# Mutating a nanobody against a DUF1993 domain-containing protein from Halieaceae

Target: MSLSFYDATVKPLIATIKNLQRVMKVGQRHITEQSLDEQALLNAQLFHDMFDLRTQIFAVQMLAGHQGALRIAGISPTATGAIESFADVDATLVTLLDDLKRIDAEAYEHRMNEPVQCDLPIGSAHFNTALEHMQQWVMPHTFFHVTTAYNILRHKGVPLGKSDFLGMVNMRLEK

Starting nanobody (numbered sequentially, like the target): QVQLVESGGGLVQPGRSLRLSCAASGYSISLAVMAWYRQAPGKQRELVASILDPLITHYADSVKGRFTISRDNGKNTVYLQMNSLKPEDTAVYYCNVRDRNYWGQGTQVTVSS

Co-folded model of the target and the binder:
């Protein structure tokens, strides 16, 4: 049984974004239950030179979607607006997930060995293959921002644990 | 008070270049998603380019390879380098803090043959 390009890249990204969606909903519920200032959480940073919570969400969208899997699949991203609330966070993540679900796994497989070029302000970044681009750039970079979003909420007192971050895993416990 | 002031627009011939600037005051752009939008007469405003940091950018398909977004955090300014301009690029160009709903007043770019 061989691992498909889709199963190695897009599927883990979808799973992680769904888990992020869950984490954000826990944050939203915490705001309501504790009568907290929603903007204080959206503007929260782990450190003064790190992106705030709302910007971590945009980073996930831009990396996993715009620069990553949607670009490789040749799918135009659906436009989203500013994030001014946790409802807007959810709308952004739902839109990203819906776009990723439009990827045809078979067609995506045929693009695995295509070179990728990203035009950046610092120059043109070149990857020999889309597989290399997804595994070395898109995925670890996306996981960084997902984890940072989790940690911002946790640092601000949202009652989150690793089970919220991991979600449903294919695991069977014995004894 | 947050202000975004665009400049660098004008009338140019097809194939030429322009560089737009957006100077921000009252808000630090260093940790924000900055974007350029454009709106042609009778059309909806569309995203042209966005930048989070030097490694995370996005471009509309219509401008890929021709336009480059960049920023200078020390000057609190974002730029749009527009090369190989076409008549279809004619529009008012707006600077935007995408994280928030802060907009500039716009600068006109006209590309006429």
């Amino acid at each position: 049984m061989s691992l498909s390009f889709y199963d190695a890249t897009v599927k883990p990204l979808i799973a992680t974004i769904k888990n992020l969606q869950r984490v954000m909903k826990v944050g939203q519920r915490h705001i309501t239950e504790q009568s907290l200032d929603e903007q204080a959480l959206l503007n929260a940073q782990l450190f003064h030179d790190m992106f705030d919570l709302r910007t971590q969400i945009f980073a996930v969208q831009m990396l996993a979607g715009h620069q990553g899997a949607l670009r490789i699949a040749g799918i135009s991203p659906t436009a989203t607006g500013a994030i001014e609330s946790f409802a807007d966070v959810d709308a952004t993540l739902v839109t990203l997930l819906d776009d990723l679900k439009r990827i045809d796994a078979e067609a995506y497989e045929h693009r695995m060995n295509e070179p990728v070029q990203c035009d950046l302000p610092i120059g043109s970044a070149h990857f020999n293959t889309a597989l290399e681009h997804m595994q070395q750039w898109v995925m670890p970079h996306t996981f960084f921002h997902v984890t940072t979003a989790y940690n911002i909420l946790r640092h601000k007192g949202v009652p989150l644990g690793k089970s919220d971050f991991l979600g449903m895993v294919n695991m069977r416990l014995e004894k | 008070q947050v202000q975004l002031v665009e400049s660098g627009g004008g009338l140019v011939q097809p194939g030429r270049s322009l560089r737009l600037s957006c100077a921000a005051s009252g808000y630090s752009i260093s940790l924000a998603v900055m974007a350029w939008y454009r709106q042609a007469p009778g059309k909806q405003r569309e995203l042209v380019a966005s930048i989070l940091d030097p490694l995370i950018t996005h471009y509309a398909d219509s401008v890929k390879g021709r336009f480059t977004i960049s920023r200078d955090n020390g000057k609190n300014t974002v730029y749009l380098q527009m090369n190989s301009l076409k008549p279809e690029d004619t529009a008012v160009y707006y600077c935007n803090v995408r994280d928030r709903n802060y907009w500039g007043q716009g600068t006109q770019v006209t590309v006429s043959s």

All structures and effects on binding here are computed predictions, not measurements.

Variant 1. The D99A variant is predicted to bind more strongly than the baseline, here the starting nanobody. In CDR3, Asp99 hydrogen-bonds to target Thr55 but sits near the like charge of target Asp52. Alanine gives up that bond, stays against target Arg54 and Phe58, and forms a backbone hydrogen bond with target Ile83. Relief of the repulsion may outweigh the losses, which include binder Arg100's bond to target Asn43. D99A joins the baseline.

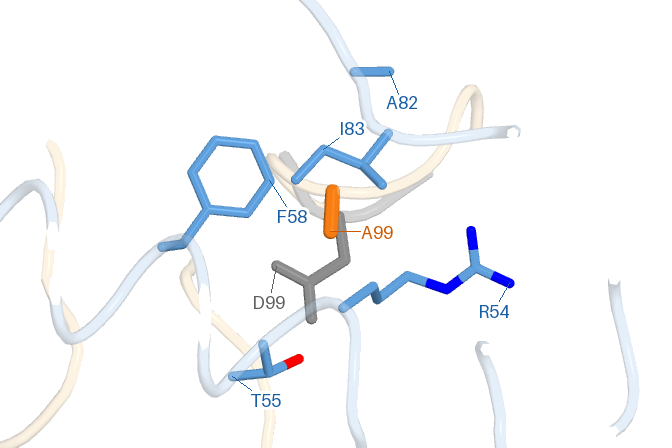
D99A near target Arg54, Thr55, Phe58 and Ile83, with the old side chain gray, the new one orange and target residues blue. The close-ups each come from a single predicted structure, whose polar contacts are dashed; the text follows the consensus of the predictions, so the two can differ.

Variant 2. For R98L, the prediction is a large regression from the baseline. Arg98, in CDR3, rests on target Phe58 and hydrogen-bonds to target Thr80. Leucine keeps only the Phe58 contact. A purely hydrophobic side chain may be ill suited to this partly polar spot, and Arg98 stays.

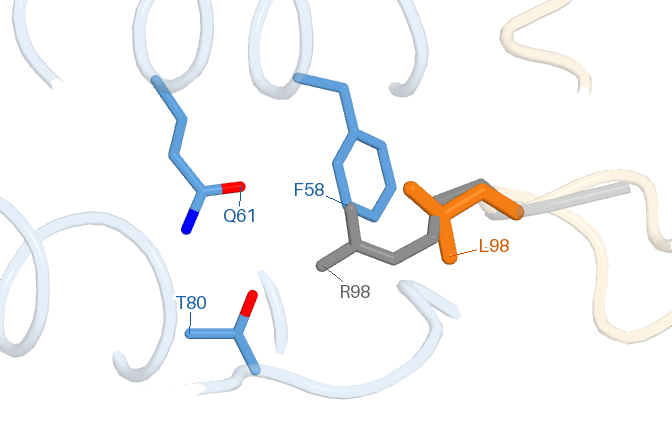
R98L near target Phe58, Gln61 and Thr80.

Variant 3. With P54V in place, the binder roughly matches the baseline in predicted binding. Proline and valine at this CDR2 position both touch target Ile122, so one small nonpolar side chain seems to serve as well as the other. Pro54 is retained.

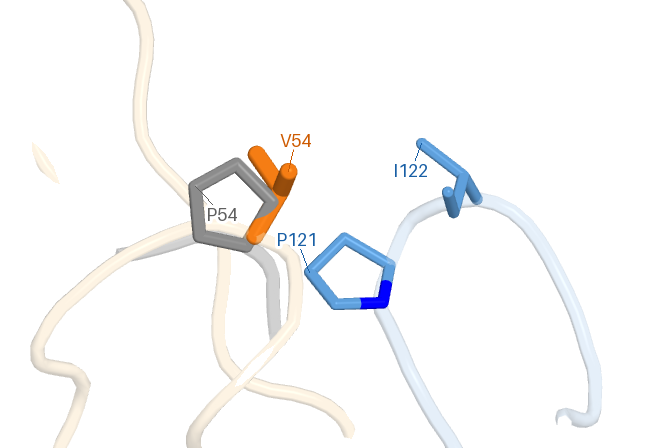
P54V near target Pro121 and Ile122.

Variant 4. Under L52K, predicted binding drops sharply. Leu52, in CDR2, nestles against target Phe51, Ala59 and Met62. The lysine variant cannot be placed reliably on the target, so its contacts are unknown, but burying a charge in this hydrophobic patch would probably be costly. Leu52 stays.

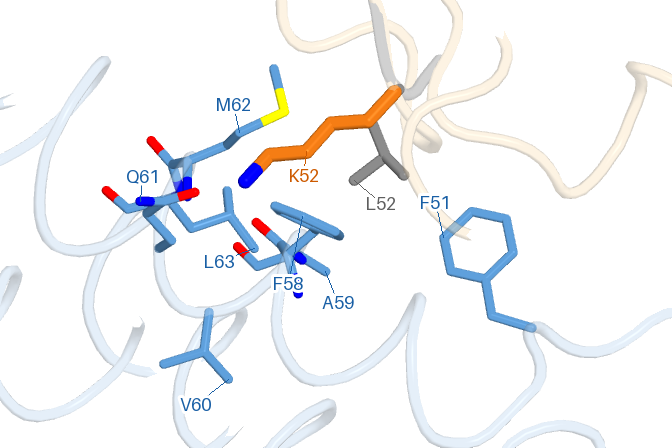
L52K laid onto the earlier design's pose, near target Phe51, Ala59 and Met62.

Variant 5. Against the target, the L52V variant is expected to perform worse than the baseline. Valine reaches the same target residues as leucine, but neighboring contacts shift: binder Val33 leaves target Met62, binder His58 leaves target Pro77, and the backbone bond to target Gln67 passes from binder Leu55 to Thr57. A shorter side chain that branches next to the backbone may fit the patch less well. The mutation is dropped.

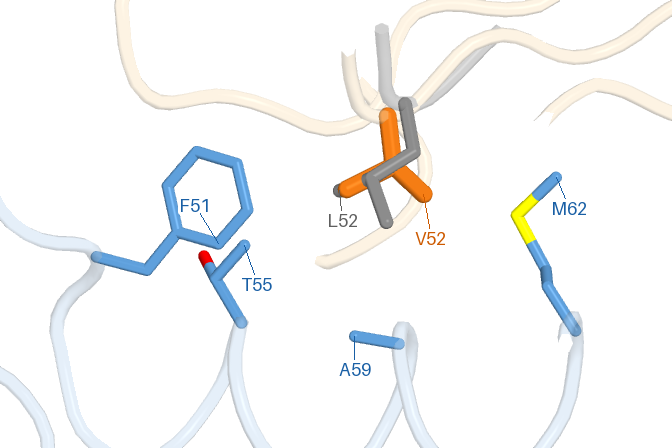
L52V near target Phe51, Thr55, Ala59 and Met62.

Variant 6. The variant with T57V and H58Y is predicted to bind more strongly than the baseline. In CDR2, Thr57 only grazes the target, whereas valine settles against target Pro121. Tyrosine keeps histidine's contacts with target His66 and Pro77, offering them a larger ring. Binder Arg98 also trades its bond to the backbone of target Thr80 for one to target Gln61. Better packing is a plausible cause, though neither mutation can be credited separately. Both are carried forward.

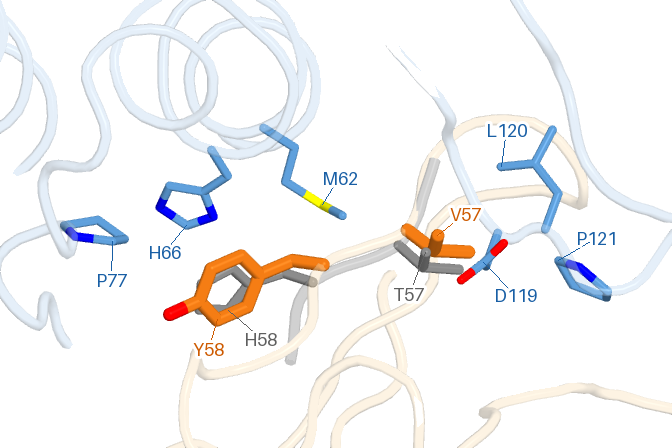
T57V and H58Y near target His66, Pro77, Leu120 and Pro121.

Variant 7. For P54V with R98V, the prediction is a regression from the baseline. Val54 makes firmer contact with target Ile122 than proline does. Val98 still meets target Phe58 but lacks arginine's hydrogen bonds to target Gln61 and Thr80. Since P54V alone was about neutral, suspicion falls on another hydrophobic residue at position 98. Neither mutation is kept.

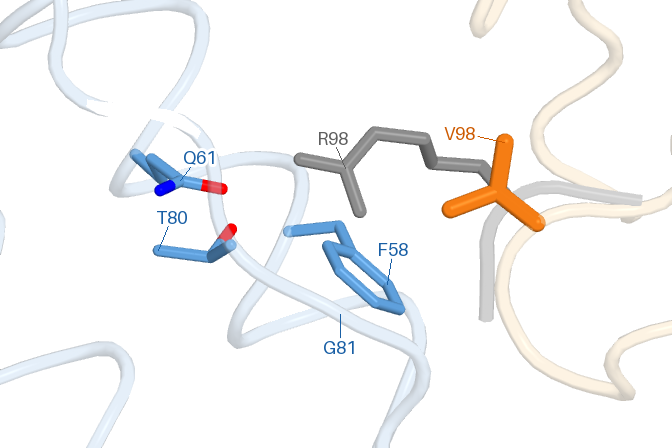
R98V near target Phe58, Gln61, Thr80 and Gly81.

Variant 8. With R98N in place, the binder outperforms the baseline in predicted binding. Asparagine also retains only the contact with target Phe58, so arginine's hydrogen bonds are evidently dispensable. Binder Val33, Leu52 and Asp53 gain contacts with target Phe58, Thr55 and Phe51, respectively, while binder Ala99 leaves its earlier partners for target Gly81 and Ala82. A compact polar residue may suit this spot while letting the other loops settle closer. R98N joins the baseline.

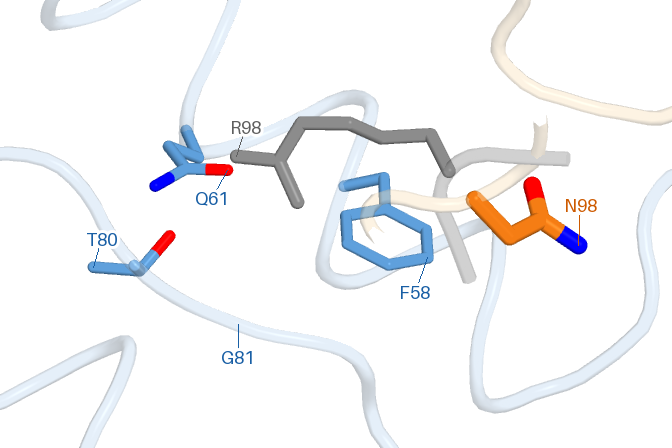
R98N near target Phe58, Gln61, Thr80 and Gly81.

Variant 9. When L52I is combined with Y59G, predicted binding falls steeply. In the baseline, Leu52 touches target Phe51, Thr55, Ala59 and Met62, while binder Tyr59, also in CDR2, lies against target Asp119 and hydrogen-bonds to its backbone. Isoleucine changes the shape of the first side chain, and glycine removes the second. No dependable arrangement of the complex emerges, and this variant cannot apportion the blame. Both mutations are discarded.

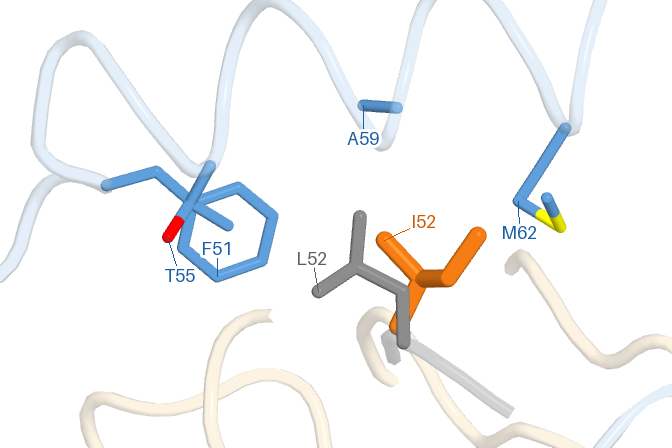
L52I near target Phe51, Thr55, Ala59 and Met62.

Variant 10. On its own, L52I is expected to perform far worse than the baseline. Isoleucine still touches target Phe51, Ala59 and Met62, and exchanges target Thr55 for Phe58. However, binder Leu31 and Asp53 lose target Phe51, and binder Val33 loses target Met62. Like valine, isoleucine branches next to the backbone, which suggests that leucine's shape matters as well as its hydrophobicity. Leu52 remains.

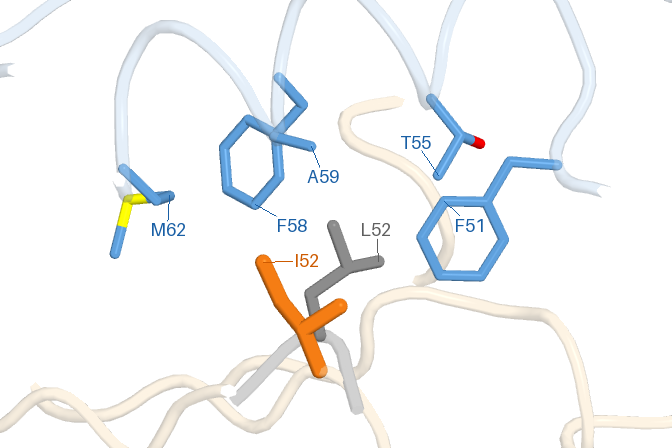
L52I near target Phe51, Phe58, Ala59 and Met62.

Variant 11. The variant with V57H and Y58F is predicted to bind much less strongly than the baseline. His57 keeps valine's contacts with target Gln67 and Leu120, adds target Pro121, and hydrogen-bonds to the backbone of target Asp119. The binder's new Phe58, lacking tyrosine's hydroxyl, holds target His66 but loses Pro77. Binder Leu31, Val33 and Leu52 each shed a contact, and binder Arg100 nears the like charge of target Arg54. Either mutation might be unsettling the wider interface, and neither is kept.

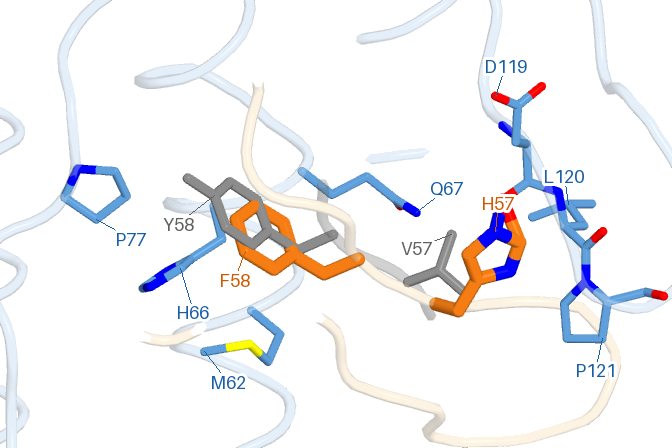
V57H and Y58F near target His66, Gln67, Pro77, Asp119 and Leu120.

Variant 12. For Y58Q with A99K, the prediction is a large regression from the baseline. Glutamine hydrogen-bonds to target His66 but lets go of Pro77. Lysine abandons alanine's place by target Gly81 and Ala82, touching target Phe58 and hydrogen-bonding to target Gln61, Thr80 and Ile83. The new bonds apparently fail to make up for the lost ring, the displaced CDR3, or both. The baseline is unchanged.

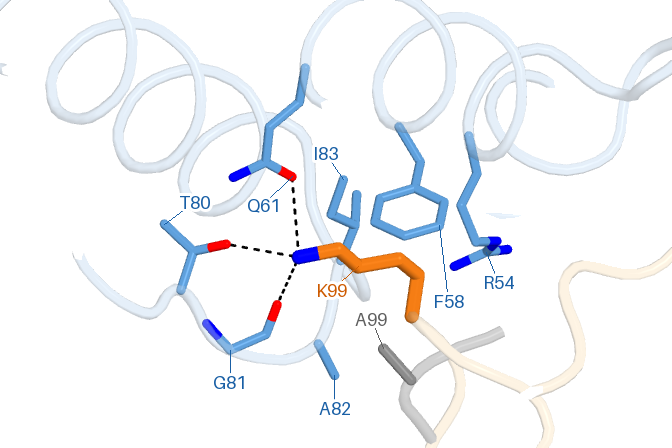
A99K, with the old binder laid onto the new pose, near target Phe58, Gln61, Thr80 and Ile83.

Variant 13. With N98Y in place, the binder falls far short of the baseline in predicted binding. Tyrosine meets target Phe58 as asparagine does, but binder Ala99 loses target Gly81 and its backbone bond with Ala82, and binder Arg100 comes up against target Arg54. The bulky ring may push CDR3 into a poorer position, with positive charges close together. Asn98 stays.

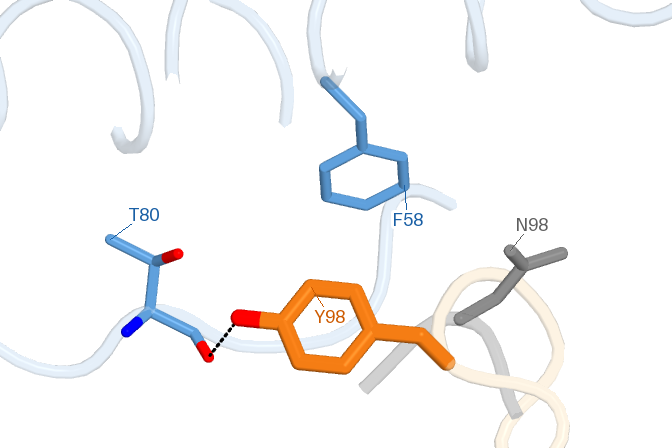
N98Y near target Phe58 and Thr80.

Variant 14. Under V33L, predicted binding stays about the same. Both side chains at this CDR1 position lie against target Phe58 and Met62, and binder Leu52 picks up a contact with target Phe58. There seems to be room for a slightly larger hydrophobic residue but little reward for it. Val33 is retained.

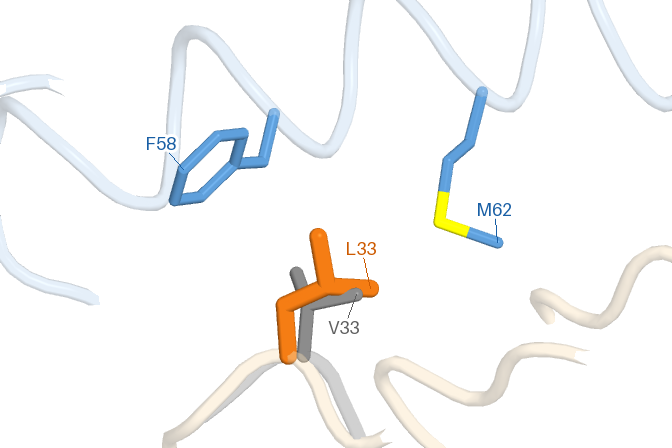
V33L near target Phe58 and Met62.

Variant 15. Against the target, the A99T variant is expected to perform worse than the baseline. Threonine lies against target Thr55 and Phe58, giving up alanine's contact with target Gly81 and backbone bond with Ala82. Binder Asn98 loses target Phe58, and binder Arg100 again approaches target Arg54. Even modest extra bulk here seems to shift CDR3 unfavorably, so Ala99 stays.

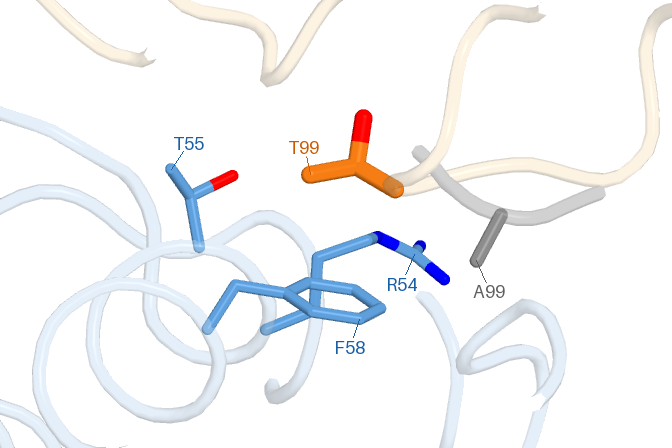
A99T, with the old binder laid onto the new pose, near target Arg54, Thr55 and Phe58.

The best design overall is variant 8, which carries T57V, H58Y, R98N and D99A. It is predicted to bind far better than the starting nanobody, with a confidently modelled interface.

Final sequence: QVQLVESGGGLVQPGRSLRLSCAASGYSISLAVMAWYRQAPGKQRELVASILDPLIVYYADSVKGRFTISRDNGKNTVYLQMNSLKPEDTAVYYCNVNARNYWGQGTQVTVSS

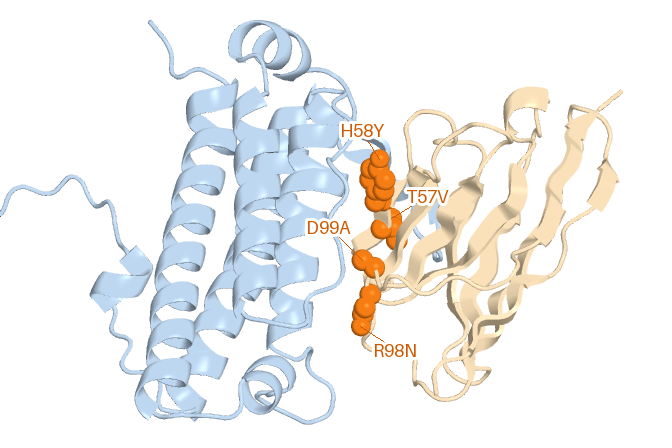
The whole final complex, with the target pale blue, the binder pale orange and side chains that differ from the start as orange spheres.

For this target, the predictions favor a well-fitted hydrophobic center. Binder Leu52 covers target Phe51, Thr55, Ala59 and Met62, flanked by Leu31 and by valine or leucine at binder position 33. Binder Leu55 and Ile56, never varied, extend the contact to target Trp137, Leu63 and His141. Further along CDR2, Val57 and Tyr58 are favored as a pair, the valine against target Leu120 and the ring against target His66 and Pro77, with binder Tyr59 beside target Asp119. Binder position 54 accepts proline or valine.

In CDR3, the predictions favor compact side chains: polar asparagine at 98 beside target Phe58, and alanine at 99, whose backbone bonds to target Ala82. They disfavor charge or branching next to the backbone at binder position 52, hydrophobic or aromatic residues at 98, and larger or acidic residues at 99. Poses that bring binder Arg100 toward target Arg54 also tend to fare poorly, and added hydrogen bonds are no guarantee of stronger predicted binding.